The binder covers a surface formed by a long, glutamate-rich helix, the end of another helix with its adjoining loop, nearby strands and the C-terminal tail. This surface belongs to a c-type heme family protein from Vaginella massiliensis, and the sequence shown may be a single domain of it. All structures and binding outcomes here are computational predictions, not experimental measurements.

Target sequence: MRMFLYFLPLLYFLFISCSTEKRSQTFEEEEMEELHTIGDSLANKAQLVLLKKLTSAIEKNGTAYAISFCNTKAIALNDSLSDAYQVKISRITDQPRNIDNLIHSYLDKQMYESFRDNPKLYDTITQNNHTYVYYKRINMALPTCIRCHGVVGEDIHHSTQKTLRTYYPQDQATGYKLNDYRALWKIEFEKKF

Starting sequence of the 63-residue minibinder: DAIAKSRERRRKLREAAKKRGFSEEVILKLETLDFQTRHALKQGNPEGAEVFAKKMKEEIEKN

Here is the predicted structure of the unmutated complex.
Amino acid sequence: MRMFLYFLPLLYFLFISCSTEKRSQTFEEEEMEELHTIGDSLANKAQLVLLKKLTSAIEKNGTAYAISFCNTKAIALNDSLSDAYQVKISRITDQPRNIDNLIHSYLDKQMYESFRDNPKLYDTITQNNHTYVYYKRINMALPTCIRCHGVVGEDIHHSTQKTLRTYYPQDQATGYKLNDYRALWKIEFEKKF
Amino acid sequence: DAIAKSRERRRKLREAAKKRGFSEEVILKLETLDFQTRHALKQGNPEGAEVFAKKMKEEIEKN
């Protein structure tokens, strides 16, 4: 009887260890499912706010003015949203208009290529040691996008080209067609505080 | 199942917030802060959780 009681604690320890590992995997899966949903909502909000401000700028003073507006305001807008939601919201691309959006990390590069290789991949959530990271595809979804990102000399008006050369002398974000893969929304959630 | 339970929690929180007249923008802020609060508690960081909980309270008081 005493020897049986000592074996019970040892076996219970093994079951607790297995249960803890399985519970930990379920907990992480549950969190990533919830963050996938929150990330989608945040990316849609960020896209809506940016498009609304961009459209308003175009309507007010045309496409060339909208280029200067984006140069001075677009990253600040992402920073304001990041503060409001207590996450990090950014955009990444291998063909930046604003160089600050250039791909910086191995994870970002791998995910950017994965979306390129899989045209039907709309969004995903993944992680590294420090963060959960949500990515959402940005395509050239509207004809209006092509007025700033299309073929120089065909889609982009001369006044807009002049403004692009002034504010973005290193611009790599032209030559796009409707529905082309443009960029990713990136939303980072801290795992550790 | 744990994923179904998590979806149900989110749905209930959204419905309660809608009943209080919060906008979708405020609901999204509250959902994000609620997640971060719960995550900090699960990580054994009640001080971090309190920071996020205070931000939730401030957001509710603004609206």

The binder has three helices. Helix 1 lies against the target's Glu30, Glu33 and Thr37, helix 2 runs from the target's Lys45 and Tyr85 to its Phe27, and helix 3 meets the target's Gln86 and Phe193. Each round makes one or more swaps in the binder and is compared with the template, the best design up to that point.

Round 1 introduces Ile3Phe/Lys29Pro/Lys55Ile, which is about level with the template by the score. The binder adopts a different pose. Where Ile3 touched the target's Glu33, the larger Phe3 also covers its Glu29 and Glu30. However, binder positions 29 and 55 lose their packing on the target's Tyr85 and Gln86. Gains and losses may cancel, and the template stays.

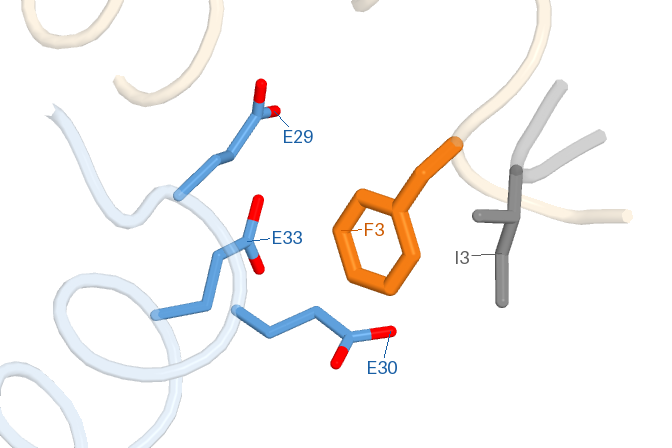
Ile3Phe near target Glu29, Glu30 and Glu33, with the old binder laid onto the new pose; in close-ups, old side chains are gray, new ones orange and target residues blue. Throughout, dashed lines are the polar contacts of just the one model drawn; the description keeps to bonds found in a majority of the models.

In round 2, Ala2Leu/Arg10Gln/Glu25Ala is disfavored by the calculation, and the binder cannot be placed with confidence. Its Arg10 had rested on the target's Thr37, and its Glu25 had formed a salt bridge with the target's Lys45. Alanine cannot supply that charge, although the loss cannot be pinned on any one swap.

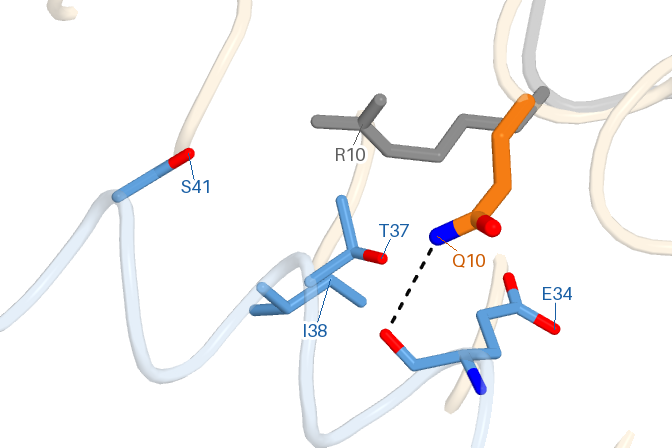
Arg10Gln with target Glu34, Thr37, Ile38 and Ser41.

Round 3 tries Lys29Tyr/Lys42Ser/Asn45Leu, and the result is far inferior by the score, with no reliable pose. The binder's Lys29 and Lys42 had packed on the target's Tyr85 and Phe27. Their long, flexible chains may suit these rings, and serine has much less reach. The binder's Asn45 had only grazed the target's Phe193.

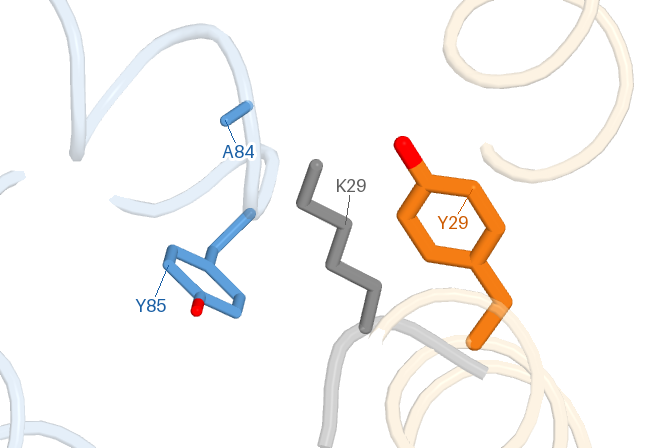
Lys29Tyr by target Ala84 and Tyr85, with the variant laid onto the earlier pose.

Round 4 combines Glu25Lys/Phe35His/His39Gln/Phe52Leu, which the calculation disfavors. The pose is uncertain. Lys25 would put a positive charge by the target's Lys45, and His35 brings polarity to a position that packed on the target's Leu35 and Ile38. Also replaced are His39, which hydrogen-bonded to the target's Glu31 and Lys191 backbone, and the Phe52 ring beside the target's Phe193.

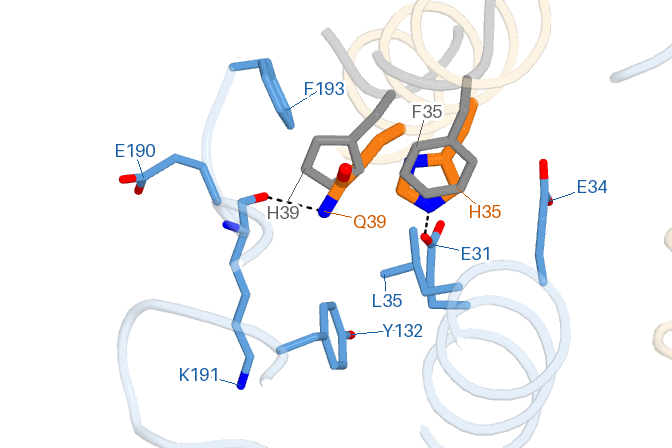
His39Gln and Phe35His among target Glu31, Glu34, Leu35, Tyr132 and Phe193.

With Arg10Thr/Gln43Trp/Phe52Trp/Lys55Gln, round 5 is strongly disfavored and gives no dependable placement. The binder's Gln43 had only brushed the target's Lys191, while its Phe52 already lay against the target's Gln86 and Phe193, so the tryptophans may crowd the tail. Shortening the side chains that met the target's Thr37 and Gln86 could also contribute.

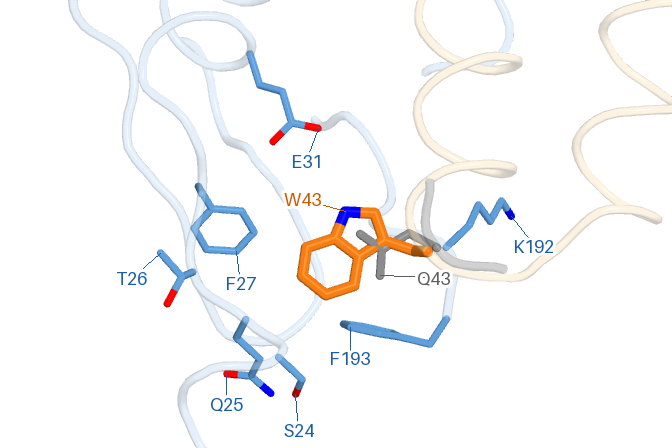
Gln43Trp near target Phe27, Glu31, Lys192 and Phe193.

Round 6 makes the single swap Phe52Val, which is inferior by the score. The model no longer settles on a pose. Valine is still hydrophobic, but it is probably too short to span the target's Gln86 and Phe193 as the phenyl ring does.

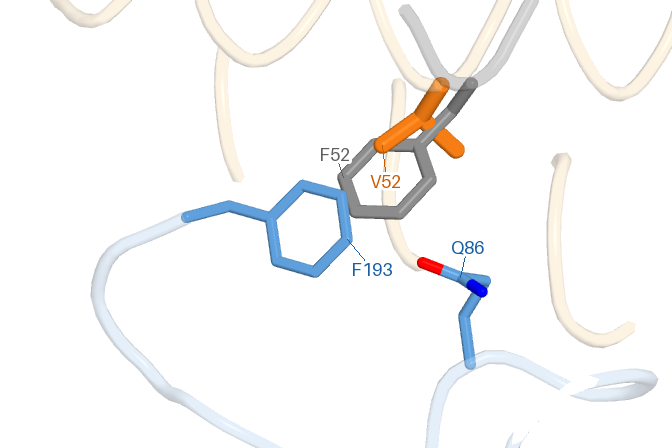
Phe52Val with target Gln86 and Phe193.

Glu25Asp/Phe35Met/Gln36Ala/His39Gln, in round 7, is far inferior by the score and leaves the pose unresolved. Ala36 lacks the amide with which the binder's Gln36 can hydrogen-bond to the backbone of the target's Gln86. The other swaps shorten the partner of the target's Lys45 and remove the rings facing its Leu35 and Glu31. Their separate effects are unknown.

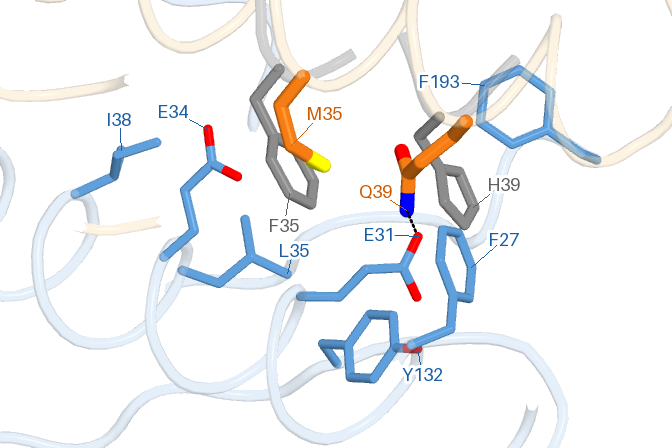
His39Gln and Phe35Met near target Glu31, Leu35, Ile38, Tyr132 and Phe193.

Round 8 tests Phe35Leu/Gln36Leu/Ala40Trp, and the calculation disfavors it, finding no trustworthy pose. Leu35 keeps the hydrophobic character of its position, but the Leu36 side chain cannot hydrogen-bond to the target's Gln86 backbone. Trp40 adds considerable bulk where alanine had no lasting target contact. Either of these last two swaps might disturb the fit.

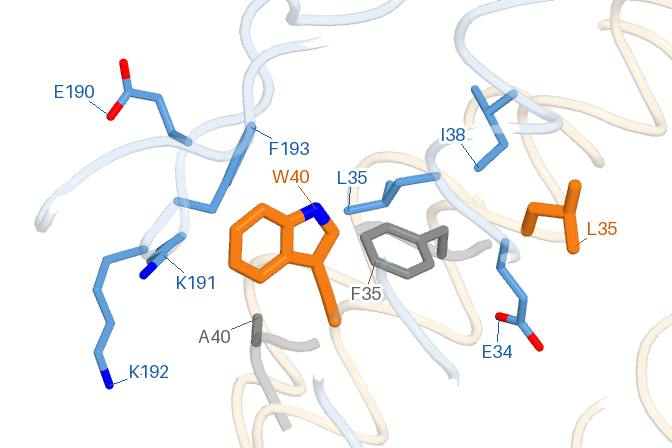
Phe35Leu and Ala40Trp with target Leu35, Ile38, Lys191 and Phe193.

Round 9 makes the single swap His39Leu, which is far superior by the score. Histidine had hydrogen-bonded to the target's Glu31 and Lys191 backbone, whereas leucine packs on the target's Tyr132 and Glu190. The pose shifts: the binder's Thr32 gains the target's Tyr85, helix 1 adds packing on the target's Glu29 and Glu33, and the salt bridge to the target's Lys45 is lost. Nonpolar packing by the tyrosine ring appears to be worth more than the polar bonds given up. This design becomes the template.

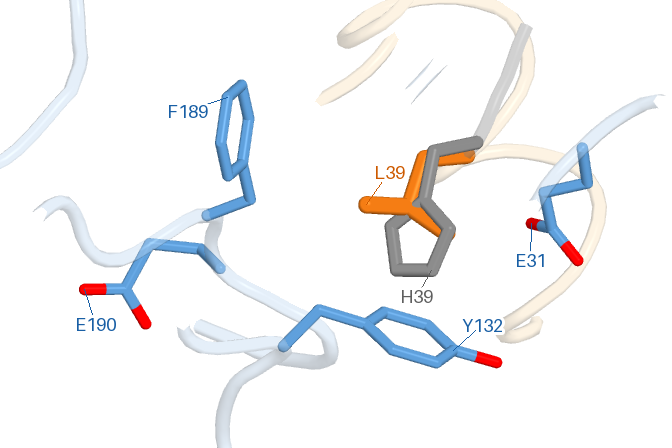
His39Leu with target Glu31, Tyr132, Phe189 and Glu190, the old binder laid onto the new pose.

In round 10, Ile3Asn/Leu28Val/Lys29Arg/Thr32Lys is inferior by the score. The binder's Leu28 had packed on the target's Ser41, Leu42, Lys45 and Tyr85, with Lys29 also on that tyrosine, and neither replacement holds a steady contact. In a different pose, Lys32 leaves the target's Ile38 and Tyr85 to hydrogen-bond with its Gln127 backbone, while Asn3 bonds to the target's Glu30. These polar contacts seem a poor exchange for the lost packing.

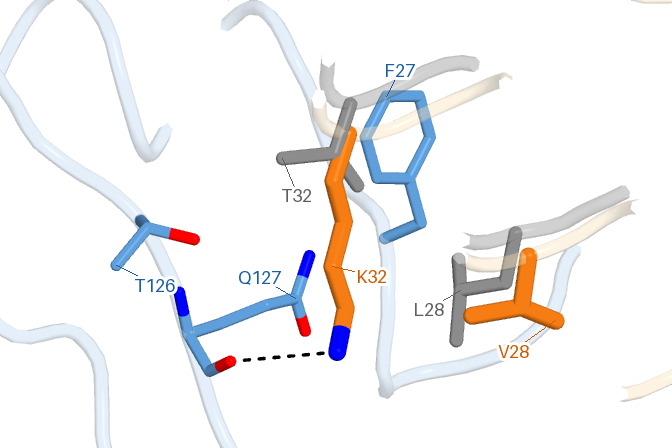
Thr32Lys and Leu28Val with target Phe27, Thr126 and Gln127, the old binder laid onto the new pose.

Round 11, Leu28Ile/Leu33Met/Arg38Glu/Lys42His, is heavily disfavored by the calculation, with no confident placement. The binder's Arg38 and Lys42 had formed salt bridges with the target's Glu34 and Glu31. Reversing one charge and largely removing the other plausibly works against so acidic a helix. The reshaped side chains facing the target's Leu42 and Gln86 may share the cost.

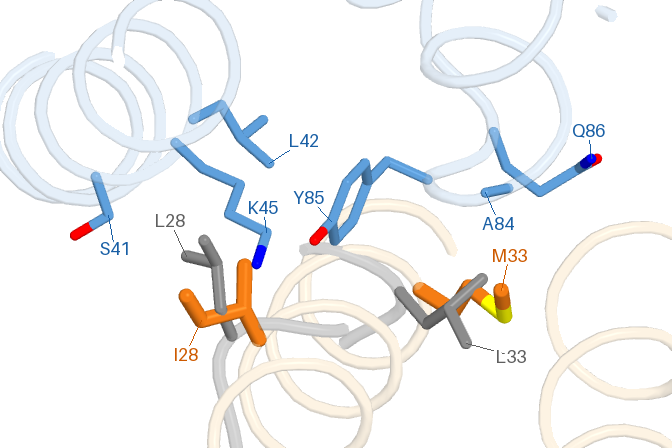
Leu28Ile and Leu33Met near target Leu42, Lys45, Tyr85 and Gln86.

Ala2Gly alone, in round 12, leaves the score essentially unchanged. Alanine had packed on the target's Thr26, Glu29 and Glu30, while glycine merely skims Glu30, and the binder's Ser6 also loses that glutamate. These peripheral contacts appear to matter little, and the template is kept.

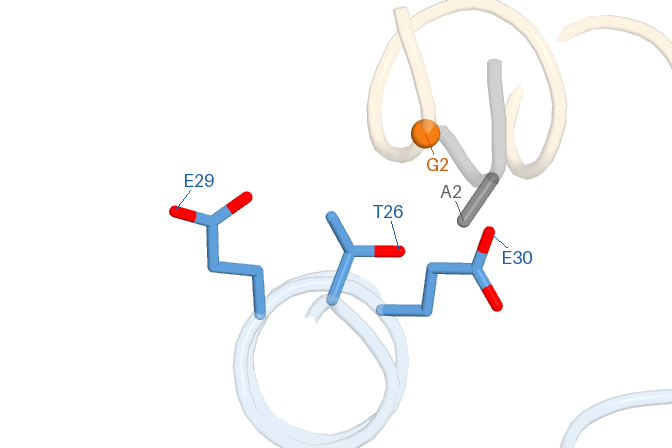
Ala2Gly with target Thr26, Glu29 and Glu30.

Round 13 applies Phe52Val to the Leu39 template, and the calculation disfavors it. This time a pose is obtained, though shifted. Val52 keeps the target's Phe193 but loses its Gln86, while the binder's Glu25 regains packing on the target's Lys45. The result supports the idea that valine is too small here.

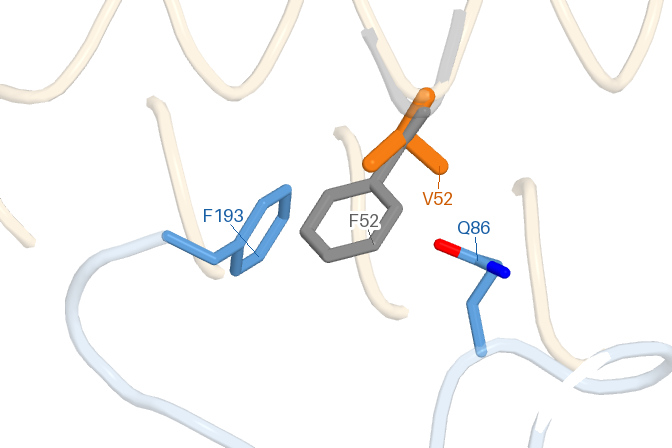
Phe52Val beside target Gln86 and Phe193.

Round 14 brings Arg9His/Phe35Ile/Gly48Tyr, which is superior by the score. Where Gly48 scarcely reached the target's Phe193, Tyr48 packs on its Lys192 and hydrogen-bonds to its Glu190 backbone. Ile35 retains the target's Glu34, Leu35 and Ile38 but gives up its Glu31 and Phe189. Binder position 9 loses a salt bridge to the target's Glu34, which the binder's Ser6 and Arg10 engage in the shifted pose. The added hold on the tail may explain the gain, but no swap is isolated. All three pass into the template.

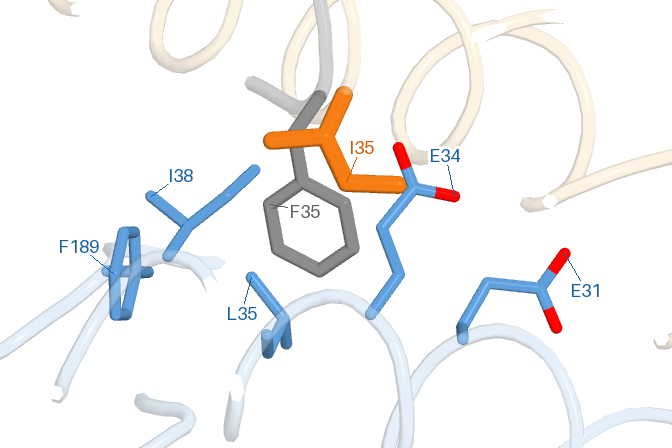
Phe35Ile with target Glu31, Glu34, Leu35, Ile38 and Phe189.

In round 15, Ala2Glu/Ile35Arg/Leu39Asn/Lys42Arg proves far inferior by the score, and no pose is assigned with confidence. The binder's Ile35 and Leu39 had together covered the target's Leu35, Ile38 and Tyr132. Placing a charge and an amide on this hydrophobic patch is the likeliest cause, and Glu2 also adds negative charge near the target's Glu30.

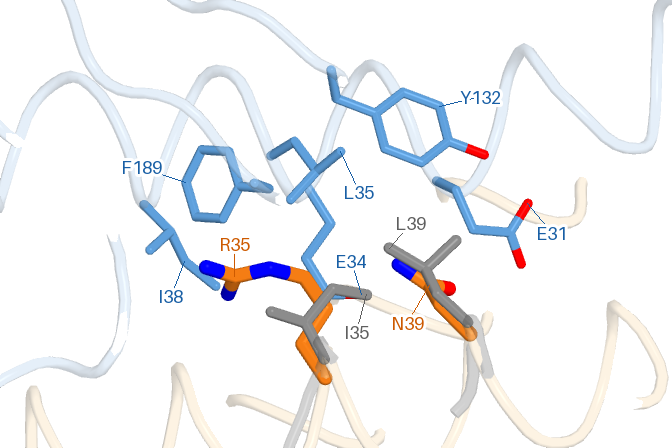
Ile35Arg and Leu39Asn by target Leu35, Ile38 and Tyr132, with the variant laid onto the earlier pose.

Round 16 makes Ala2Arg/Arg10Tyr/Glu25Asp/Leu39Ala, a set disfavored by the calculation. Ala39 keeps the target's Glu31 but no longer reaches its Leu35 or Tyr132, and Arg2 sits near the like charge of the target's Arg23. Tyr10 preserves packing on the target's Glu34, and Asp25 forms a salt bridge with the target's Lys45. That bridge apparently does not offset the losses.

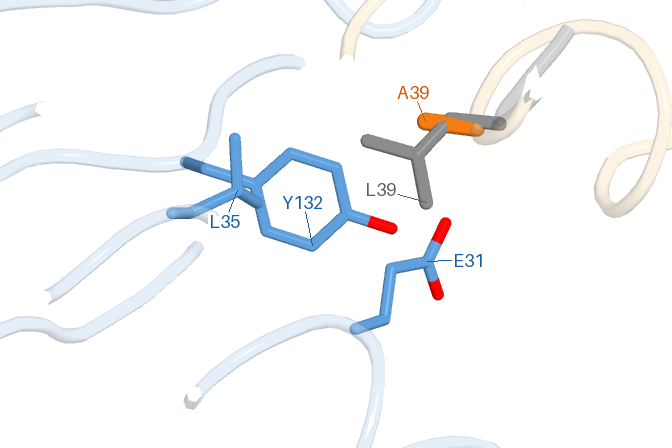
Leu39Ala with target Glu31, Leu35 and Tyr132.

Round 17 introduces Ala2Gly/His9Arg/Leu39Met/Lys42Arg, and the calculation favors it. Met39 keeps the target's Glu31 and Tyr132 and trades its Leu35 for Phe193. Arg42 retains the target's Phe27 and the salt bridge to Glu31, though not the one to Glu30. Gly2 and Arg9 make little or no contact. The binder's Ala40 now packs on the target's Phe193, and its Gln43 bonds to the target's Lys191 backbone. Closer engagement of the tail is a plausible reason, though the swaps share the credit, and all are kept.

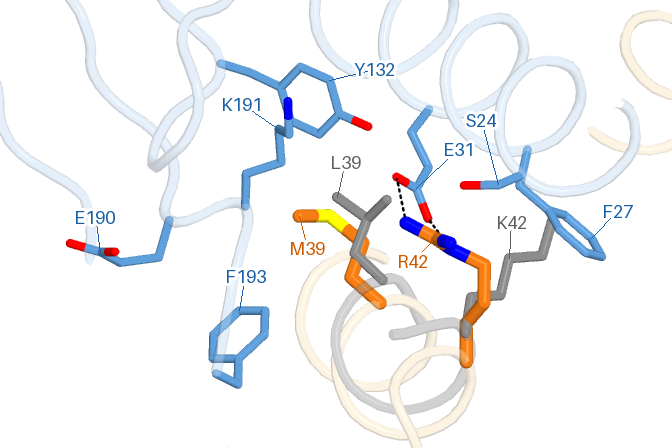
Leu39Met and Lys42Arg with target Phe27, Glu31, Tyr132, Lys191 and Phe193.

The round 17 design is the best overall. It differs from the start by Ala2Gly/Phe35Ile/His39Met/Lys42Arg/Gly48Tyr, is far superior to it by the score, and has a confidently predicted interface.

Final sequence: DGIAKSRERRRKLREAAKKRGFSEEVILKLETLDIQTRMALRQGNPEYAEVFAKKMKEEIEKN

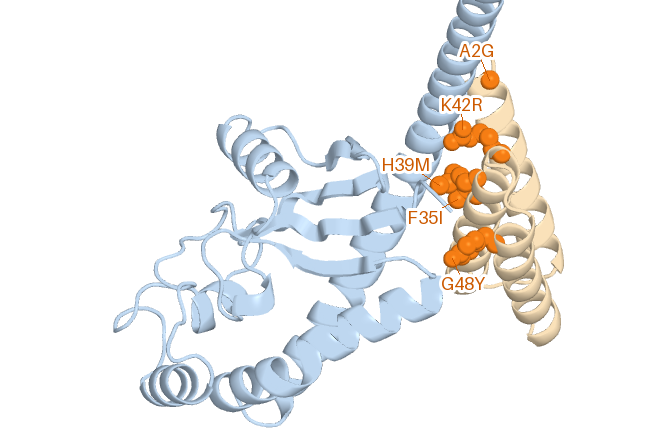
The final complex, with the target pale blue, the binder pale orange and side chains that differ from the start as orange spheres.

Against this target, the predictions favor a hydrophobic center on binder helix 2. The clearest preference is at position 39, for leucine or methionine reaching the target's Tyr132. Isoleucine at 35, on the target's Leu35, and leucine at 28, by the target's Leu42 and Tyr85, accompany it. Phenylalanine at 52 is preferred to valine, and in the final model it joins the binder's Met39, Ala40 and Tyr48 around the target's Phe193.

Around this center, the favored designs keep Gln36 for the target's Gln86 backbone and positive side chains at binder positions 7, 38 and 42 for the target's Glu33, Glu34 and Glu31, although none of these is tested alone. The methyl group at binder position 2 and the salt bridge to the target's Lys45 appear dispensable. The predictions argue against valine at 52 and, from combined swaps only, against polar residues at 35, small or polar ones at 39, β-branched ones at 28, tryptophans near the target's tail, and a negative charge at 38.